# Substitutions in a helical minibinder against a Patulibacter SCP2 domain-containing protein

Target, an SCP2 domain-containing protein from Patulibacter (possibly one domain of it): MPEPFRSPEELREVIDRLLAAMLRDELLIPRFAHYRVSHELRVTDTDQVLQARSLPPGSAVSGEWHWPETREQRWPVAVRFAMSADVMNRYLHGREPLVLAVARRRIRVSGDVKAALGIIPLRERTTELYEQLVATDYPHLAL

Starting binder, 84 residues in three helices: SSSSSELRERLEDLFEELDRFALRAVREDDSEESGGLSEFIADSIVSLFQEVQEGPDLSEEEIDEIILRTVSRISRRIRRVASQ

Folding the sequences together gives this model.
Amino acid sequence: MPEPFRSPEELREVIDRLLAAMLRDELLIPRFAHYRVSHELRVTDTDQVLQARSLPPGSAVSGEWHWPETREQRWPVAVRFAMSADVMNRYLHGREPLVLAVARRRIRVSGDVKAALGIIPLRERTTELYEQLVATDYPHLAL
Amino acid sequence: SSSSSELRERLEDLFEELDRFALRAVREDDSEESGGLSEFIADSIVSLFQEVQEGPDLSEEEIDEIILRTVSRISRRIRRVASQ
Repeated sequence: MPEPFRSPEELREVIDRLLAAMLRDELLIPRFAHYRVSHELRVTDTDQVLQARSLPPGSAVSGEWHWPETREQRWPVAVRFAMSADVMNRYLHGREPLVLAVARRRIRVSGDVKAALGIIPLRERTTELYEQLVATDYPHLAL
Repeated sequence: SSSSSELRERLEDLFEELDRFALRAVREDDSEESGGLSEFIADSIVSLFQEVQEGPDLSEEEIDEIILRTVSRISRRIRRVASQ
């Protein structure tokens, strides 16, 4: 069980809704383009894998994501993160700064590690969207 | 233990500094004449990540020392640039 999420399905639902909100957000759209997102996140509790990436300039949407279930379905990514569902919830709430979480080995990072720092400019607005979503529809995820 | 609690408090102050350093490393727009400061900070953070993730079986105390050294290196470089 991927606590504090109630199930792997709820975890995916929450993240899908968050990413959809992020890709519509006027503050985050240009940052996706500027920082050229190319990320993978593995939830260590469930081994669910999320991949997200920026799309080329001129695309109808600024980015896309999916949940590959096999290696053949995976895209090439620049950077990989691994964390528990609990750490992910704390990160999305802005309670797990990336550098400290990696230093304390609560988040593992590999690949183009320097490029991983590029998610930091996304964090503040992502947290605002996440906390709005949680307050409205998933109060059991609140901190 | 009181020794662990005292070190943790000192580290929390340094963690705030490390978070600010990480923001500087990404923005680069603040590095007009401090050429290389953002890159130095980013490289120092990458070295921290590599050391804590790829090192031998490290204790919490050993990780604390690596963090302290990283913050000290970055702070020293910032002071040197500021004094120019």

The site centered on a hydrophobic patch of the target formed by Val99, Leu100, Val102, Ala103, Val109, Val113, Leu117 and Ile120. Around it lay the basic side chains of Arg104, Arg105, Lys114 and Arg123. All structures and outcomes described here were computed, not measured.

Each round made several substitutions in the baseline, the best design so far. Substituted positions always belong to the binder, and the partners they touch belong to the target.

## Round 1

Asp19→Glu, Glu39→Asn and Phe49→Leu came first. Asp19, in helix 1, paired with target Arg123. In helix 2, Glu39 paired with Lys114, and Phe49 spanned Val99, Val102, Val109, Val113 and Leu117. As modeled, the set impaired binding.

Glu19 kept its salt bridge, but neutral Asn39 let go of Lys114, and Leu49 no longer reached Val109 or Leu117. Either loss could have contributed.

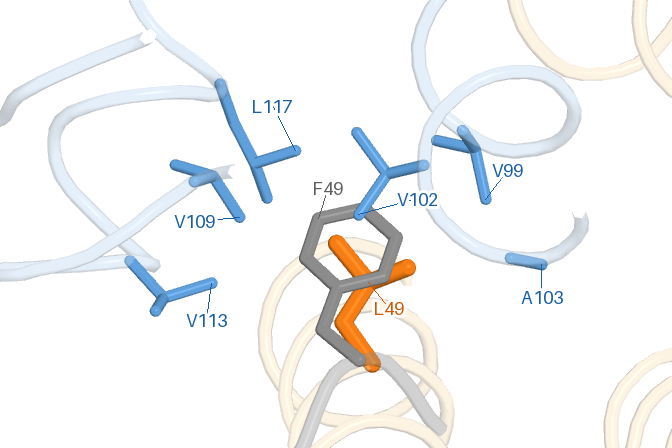
Phe49→Leu near target Val99, Val102, Val109, Val113 and Leu117, with the old side chain gray, the new one orange and target residues blue. Only one of the repeated predictions is pictured each time, with dashes for its possible hydrogen bonds; the discussion ignores those that don't recur across predictions.

## Round 2

Leu11→Arg and Ile67→Thr accompanied Asp19→Glu. Leu11 had grazed target Arg104, Asp19 had paired with Arg123, and Ile67, in helix 3, had rested on Ala103. Against the baseline, the variant tied on predicted affinity.

Glu19 kept its bridge and added Pro97, Ile120 and a hydrogen bond to the Leu98 backbone. Those gains may have been offset by Arg11 crowding the like-charged Arg104 and by Thr67 losing contact.

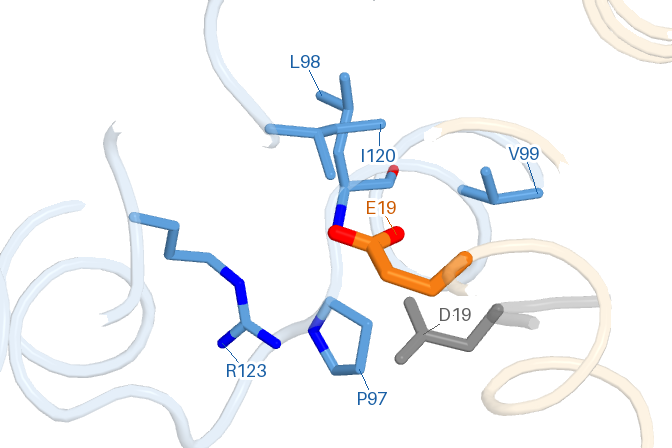
Asp19→Glu beside target Pro97, Leu98, Ile120 and Arg123.

## Round 3

The binder was modified through Asp19→Leu, Ile63→Leu and Ile67→Pro, at positions that met target Arg123, Arg105 and Ala103, respectively. Its predicted affinity fell sharply.

Leu19 traded the salt bridge for Val99 and Ile120, Leu63 stayed on Arg105, and Pro67 only skimmed Ala103. Proline lacks the amide hydrogen a helix needs, so strain in helix 3 was one plausible cause.

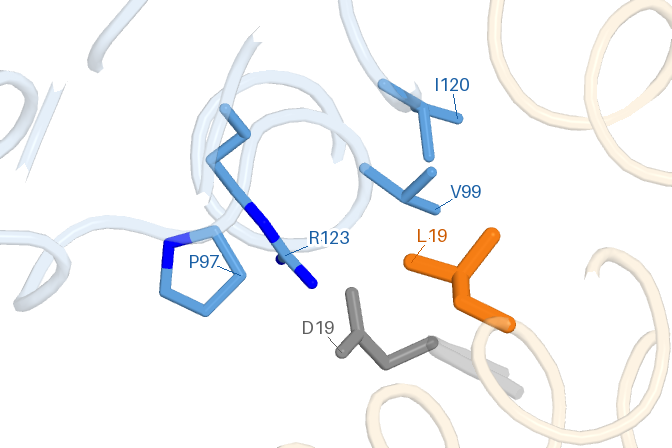
Asp19→Leu beside target Pro97, Val99, Ile120 and Arg123.

## Round 4

Next came Glu39→Asn, Phe49→Leu and Ile63→Phe, altering the partners of target Lys114, the hydrophobic patch and Arg105. Relative to the baseline, computed affinity was greatly lowered.

The binder could not be placed reliably, so there were no contacts to interpret. The first two substitutions had appeared in round 1, and the bulkier Phe63 may have added to the cost.

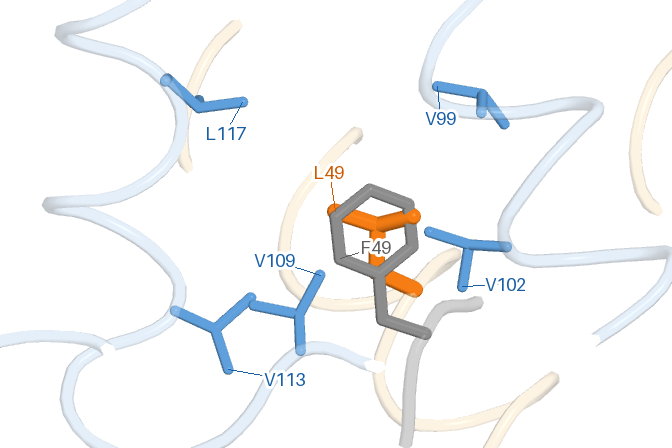
Phe49→Leu with target Val99, Val102, Val109, Val113 and Leu117.

## Round 5

Ile63→Leu and Ile67→Val changed two helix 3 residues lying against target Arg105 and Ala103. They left the binder's predicted hold looser.

Leu63 still met Arg105, but the shorter Val67 hardly reached Ala103. Binder Leu48 also lost Ala103, and the bridge from Glu39 to target Lys114 disappeared, suggesting that these conservative changes were felt in helix 2.

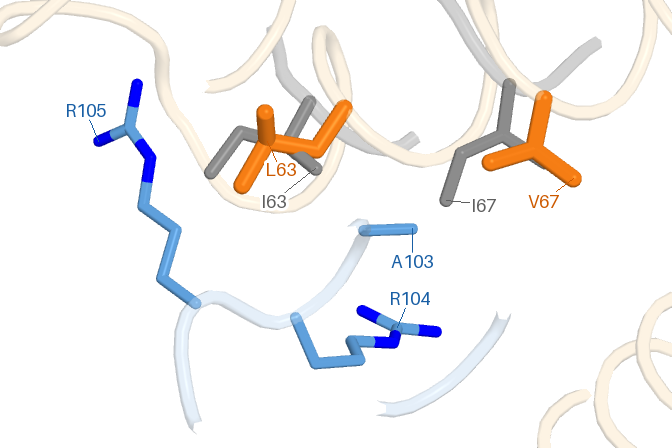
Ile63→Leu and Ile67→Val near target Ala103, Arg104 and Arg105.

## Round 6

Phe15→Glu joined Asp19→Glu and Phe49→Leu. Phe15, in helix 1, had lain against target Leu100, Asp19 had paired with Arg123, and Phe49 had covered the central patch. In the model, the combination enhanced binding, and all three were carried forward.

Glu15 kept Leu100 while forming a salt bridge with Arg104. Glu19 moved to Pro97 and the Val99 backbone, and Leu49 settled on Val102, Ala103 and Val113. Binder Glu60 gained a bridge to target Arg105. Round 1 had shared two of these substitutions, so adding Glu15, retaining Glu39, or both probably made the difference.

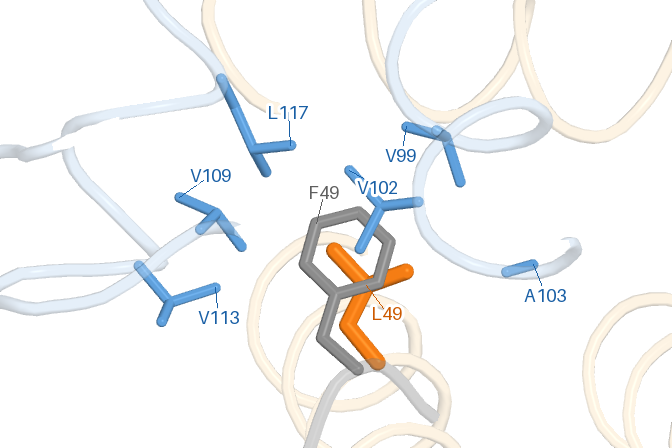
Phe49→Leu among target Val99, Val102, Ala103, Val109, Val113 and Leu117.

## Round 7

Ser4→Glu in helix 1 and Asp30→Gln in the following loop replaced residues with no lasting target contact. The variant tied with the new baseline on predicted affinity and was not kept.

Neither replacement engaged the target, which probably explained the indifference.

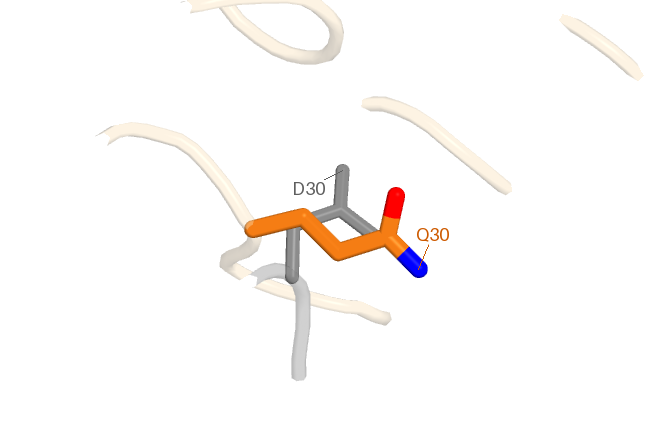
Asp30→Gln, with no target residue near enough to be drawn.

## Round 8

Glu15→Pro replaced the partner of target Leu100 and Arg104, while Leu49→Phe replaced that of Val102, Ala103 and Val113. Predicted affinity held steady.

Pro15 retained Leu100 but could not form the salt bridge, and Phe49 recovered its broad footprint, including Val109 and Leu117. The two may have compensated for each other, although the tie also cautioned against treating Glu15 as essential.

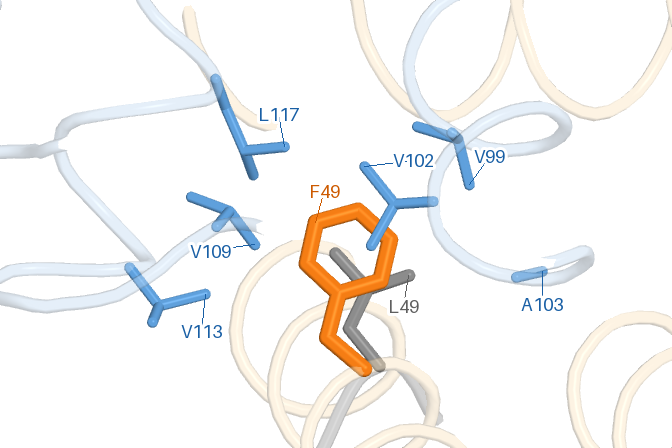
Leu49→Phe among target Val99, Val102, Ala103, Val109, Val113 and Leu117.

## Round 9

Glu60→Trp and Ile67→Glu were both in helix 3. Glu60 had bridged target Arg104 and Arg105, while Ile67 now only brushed Ala103 and Arg104. Computed affinity was lowered.

Trp60 lay against Arg104 and Glu67 formed a bridge to it, but Arg105 lost both its acidic partner and its hydrogen bond to the backbone of binder Leu58. Moving the charge along the helix apparently could not replace an acid serving both arginines.

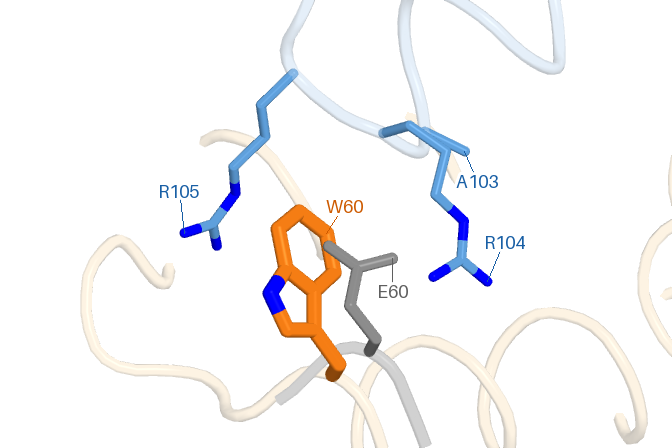
Glu60→Trp near target Ala103, Arg104 and Arg105.

## Round 10

Leu11→Val in helix 1 and Gly36→Ala in helix 2 changed residues without a persistent target contact in the baseline. The predicted hold became tighter, and both were carried forward.

Val11 just reached target Arg104 and Ala36 stayed clear, so the contacts did not explain the gain. Alanine favors helices more than glycine does and may have steadied helix 2.

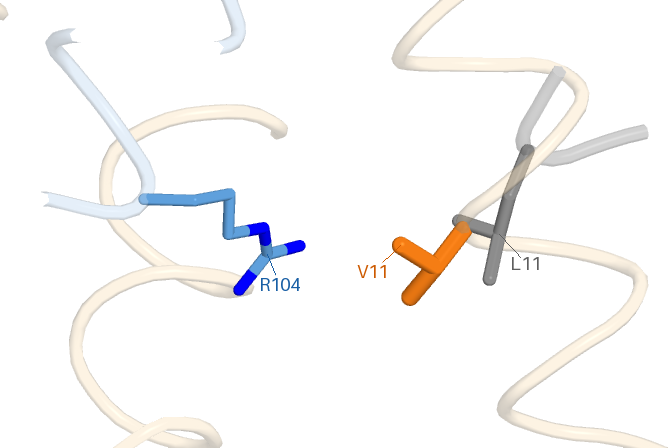
Leu11→Val near target Arg104.

## Round 11

Leu18→Val, Glu19→Tyr and Glu39→Asp altered the partners of target Val99, Pro97 and Lys114, respectively. As modeled, they severely impaired binding.

The binder adopted a different pose. Val18 moved to Ile120, and Tyr19 lay against Ile120 and Pro121 while hydrogen bonding to Arg31 and Glu124. Asp39 kept its bridge, so the helix 1 changes seemed the likelier source of the rearrangement.

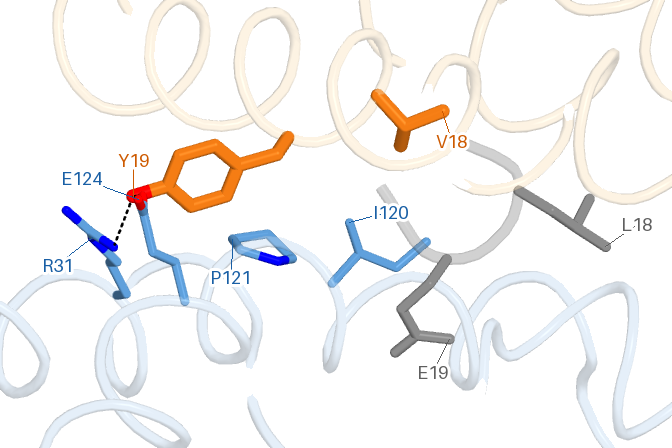
Glu19→Tyr and Leu18→Val near target Arg31, Ile120, Pro121 and Glu124, with the old binder superimposed on the new pose.

## Round 12

Leu48→Phe enlarged a helix 2 residue resting on target Ala103, and Asp64→Glu lengthened a helix 3 partner of Arg104. The variant lost heavily on predicted affinity.

Phe48 reached Val99 as well as Ala103, but the pose shifted, Glu64 failed to keep the bridge, and binder Glu15 and Leu18 lost their usual partners. The ring may have been too large for this space.

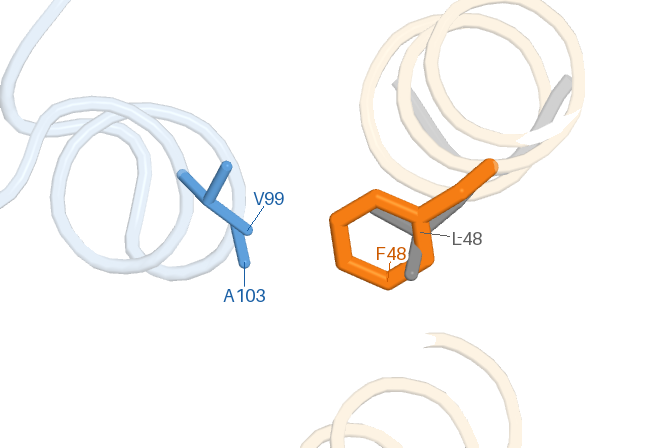
Leu48→Phe beside target Val99 and Ala103.

## Round 13

Glu39→Asn was paired with Val52→Thr in helix 2. Glu39 had bridged target Lys114, and Val52 had lain against Ala103 and Arg105. Predicted affinity fell.

Asn39 only grazed Lys114. Thr52 retained Ala103 and bonded to Arg105 through its backbone, while binder Leu58 lost its bond to that arginine. Removing a charge and making a nonpolar contact more polar could each have hurt.

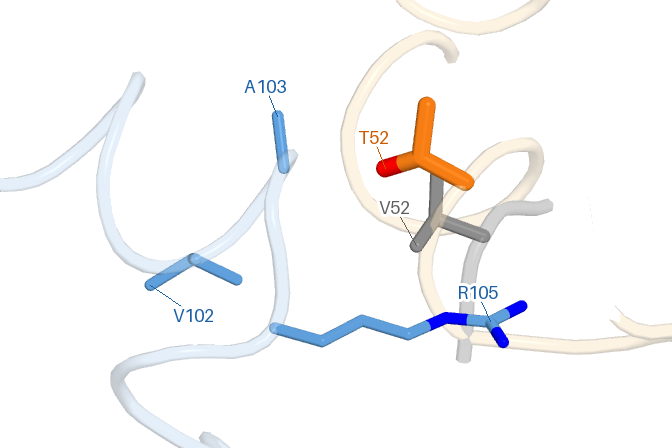
Val52→Thr near target Val102, Ala103 and Arg105.

## Round 14

Val52→Thr, at target Ala103 and Arg105, came this time with Arg24→Leu, at a helix 1 position away from the interface. Computed affinity was much lowered.

Thr52 made the backbone bond but lost Ala103, and the pose shifted, breaking the bridge from binder Glu15 to target Arg104. Leu24 made no steady contact, so any effect of it was probably indirect. Both threonine variants were consistent with a preference for valine.

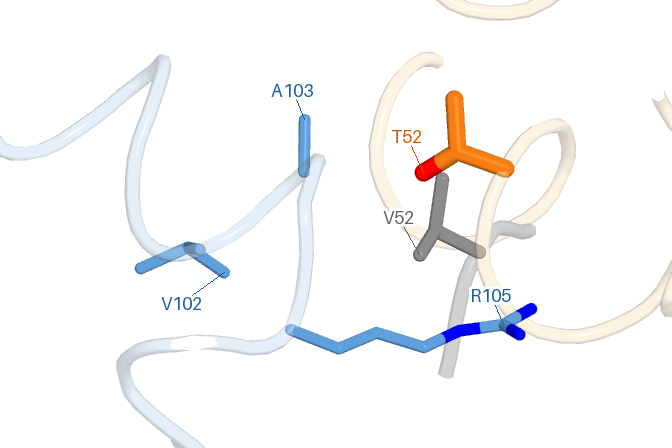
Val52→Thr with target Val102, Ala103 and Arg105.

## Round 15

Leu49→Phe came with Gly55→Asn. Leu49 had touched target Val102, Ala103 and Val113, while Gly55, in the loop after helix 2, had skimmed Arg105. The predicted hold became looser.

Phe49 again spread across the patch, and Asn55 bonded to Arg105 through its backbone. However, binder Ala22 and Val26 lost target Val99 and Ile120. The ring may have displaced helix 1, or the loop may have needed glycine's flexibility.

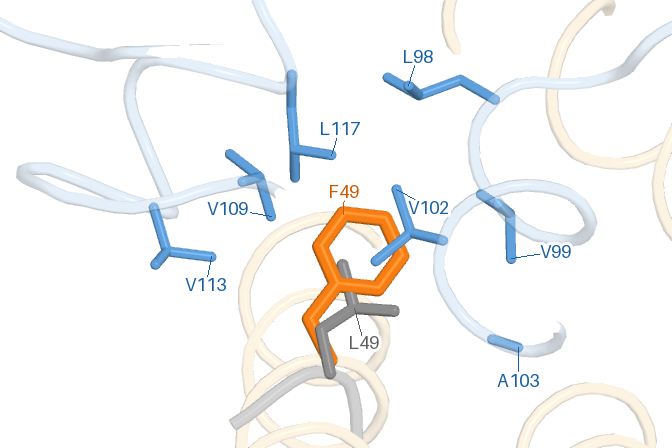
Leu49→Phe among target Val99, Val102, Val109, Val113 and Leu117.

## Round 16

Ser1→His, Leu23→Ala and Gly35→Val lay at the N terminus, in helix 1 and in helix 2. Only Leu23 had touched the target, lightly, at Ile120. Modeled binding appeared unaffected.

Ala23 brushed Arg31, and the other two stayed clear. The pose nevertheless shifted, with binder Glu15 leaving target Leu100 and Arg104 for Pro97 and the Leu98 backbone. The new contacts may have balanced the lost ones.

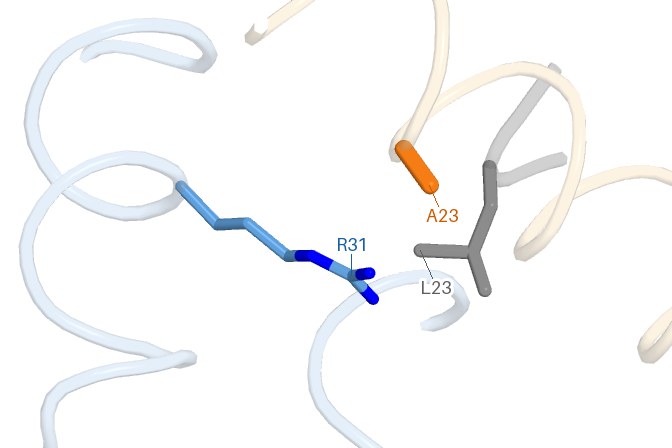
Leu23→Ala near target Arg31, with the old binder superimposed on the new pose.

## Round 17

Val46→Asp replaced a helix 2 residue against target Val113 and Lys114, and Ile63→Tyr replaced one against Arg104 and Arg105. The variant lost badly on predicted affinity.

Asp46 touched Val113 without pairing with Lys114, Tyr63 made only glancing contacts, and the pose shifted. A carboxylate against a hydrophobic surface was probably costly, and the aromatic at 63 recalled round 4.

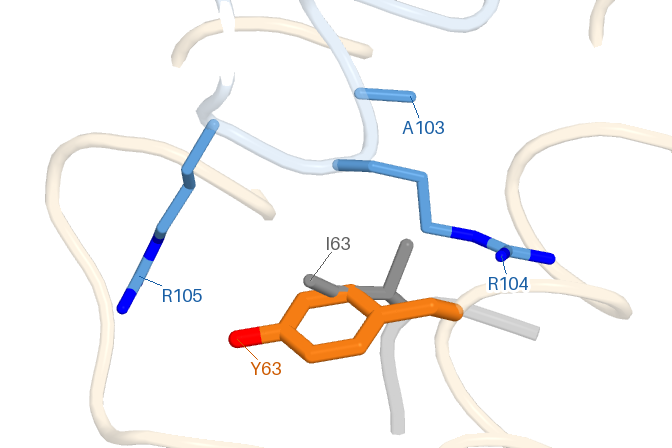
Ile63→Tyr near target Ala103, Arg104 and Arg105.

## Round 18

Leu49→Ile changed the residue on target Val102, Ala103 and Val113, and Ser59→Glu changed a loop residue at the edge of Arg105. Predicted affinity held steady.

Ile49 kept both valines, while Glu59 found no partner. Position 49 seemed to tolerate another aliphatic shape, and an acid merely near the arginines brought no evident benefit.

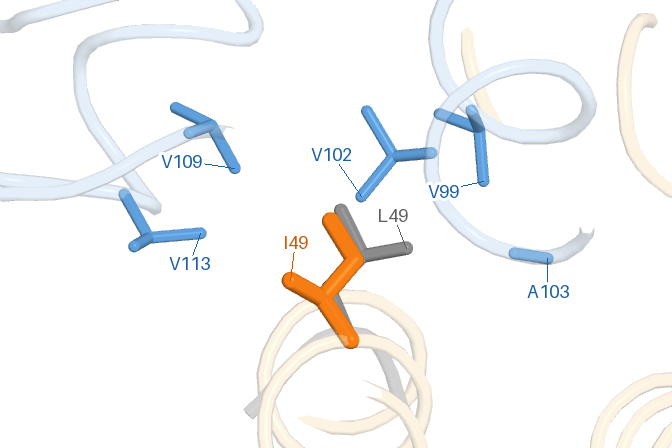
Leu49→Ile among target Val99, Val102, Ala103, Val109 and Val113.

## Round 19

Glu39→Gln and Leu48→Ile altered the partners of target Lys114 and Ala103. Computed affinity was greatly lowered.

Gln39 reduced the salt bridge to a hydrogen bond, and Ile48 lost contact with the target. Each kept the old residue's size, suggesting that charge at 39, branching at 48, or both mattered.

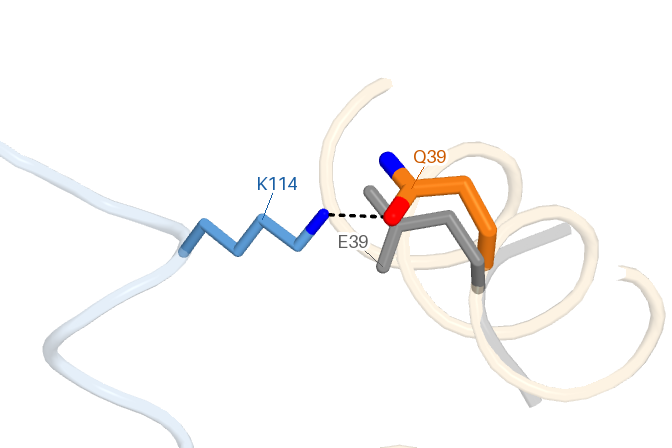
Glu39→Gln beside target Lys114.

## The resulting design

The best design overall came from round 10 and carried Leu11→Val, Phe15→Glu, Asp19→Glu, Gly36→Ala and Phe49→Leu. Its interface was confidently modeled, and it was predicted to bind better than the start.

Final sequence: SSSSSELRERVEDLEEELERFALRAVREDDSEESGALSEFIADSIVSLLQEVQEGPDLSEEEIDEIILRTVSRISRRIRRVASQ

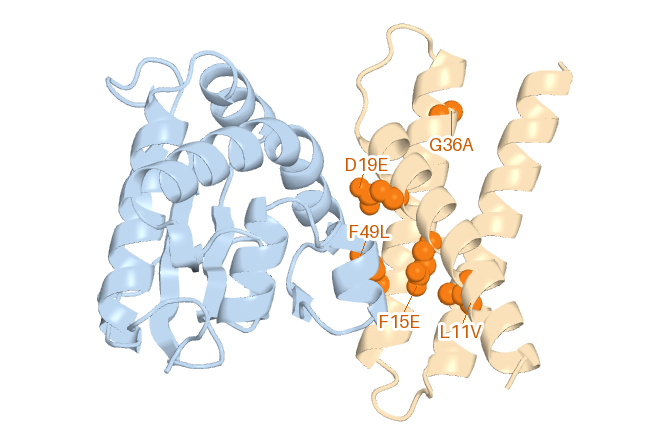
The final complex, with the target pale blue, the binder pale orange and side chains that differ from the start as orange spheres.

## What the target wants

The predictions favored an aliphatic center, although no substitution was tested alone. Binder Leu18, Ala22 and Ile45 covered target Val99, Val26 met Leu117, Ile120 and Pro121, and Val46, Leu48, Leu49 and Val52 covered Val102, Ala103 and Val113. Position 49 accommodated leucine, isoleucine and sometimes phenylalanine. Every variant that replaced Leu48, Val52 or Ile63 fared worse.

Around that center, the predictions favored acids placed to reach the basic rim: binder Glu15, Glu60 and Asp64 for target Arg104, Glu60 also for Arg105, and Glu39 and Asp43 for Lys114. Binder Glu19 rested on target Pro97, Gln53 bonded to the Val109 backbone, and the Leu58 backbone held Arg105.

The changes to avoid, on these predictions, were neutral amides at 39, aromatics at 19, 48, 60 or 63, polar residues at 46 or 52, and proline at 67. New contacts often failed to compensate for disturbing the existing ones.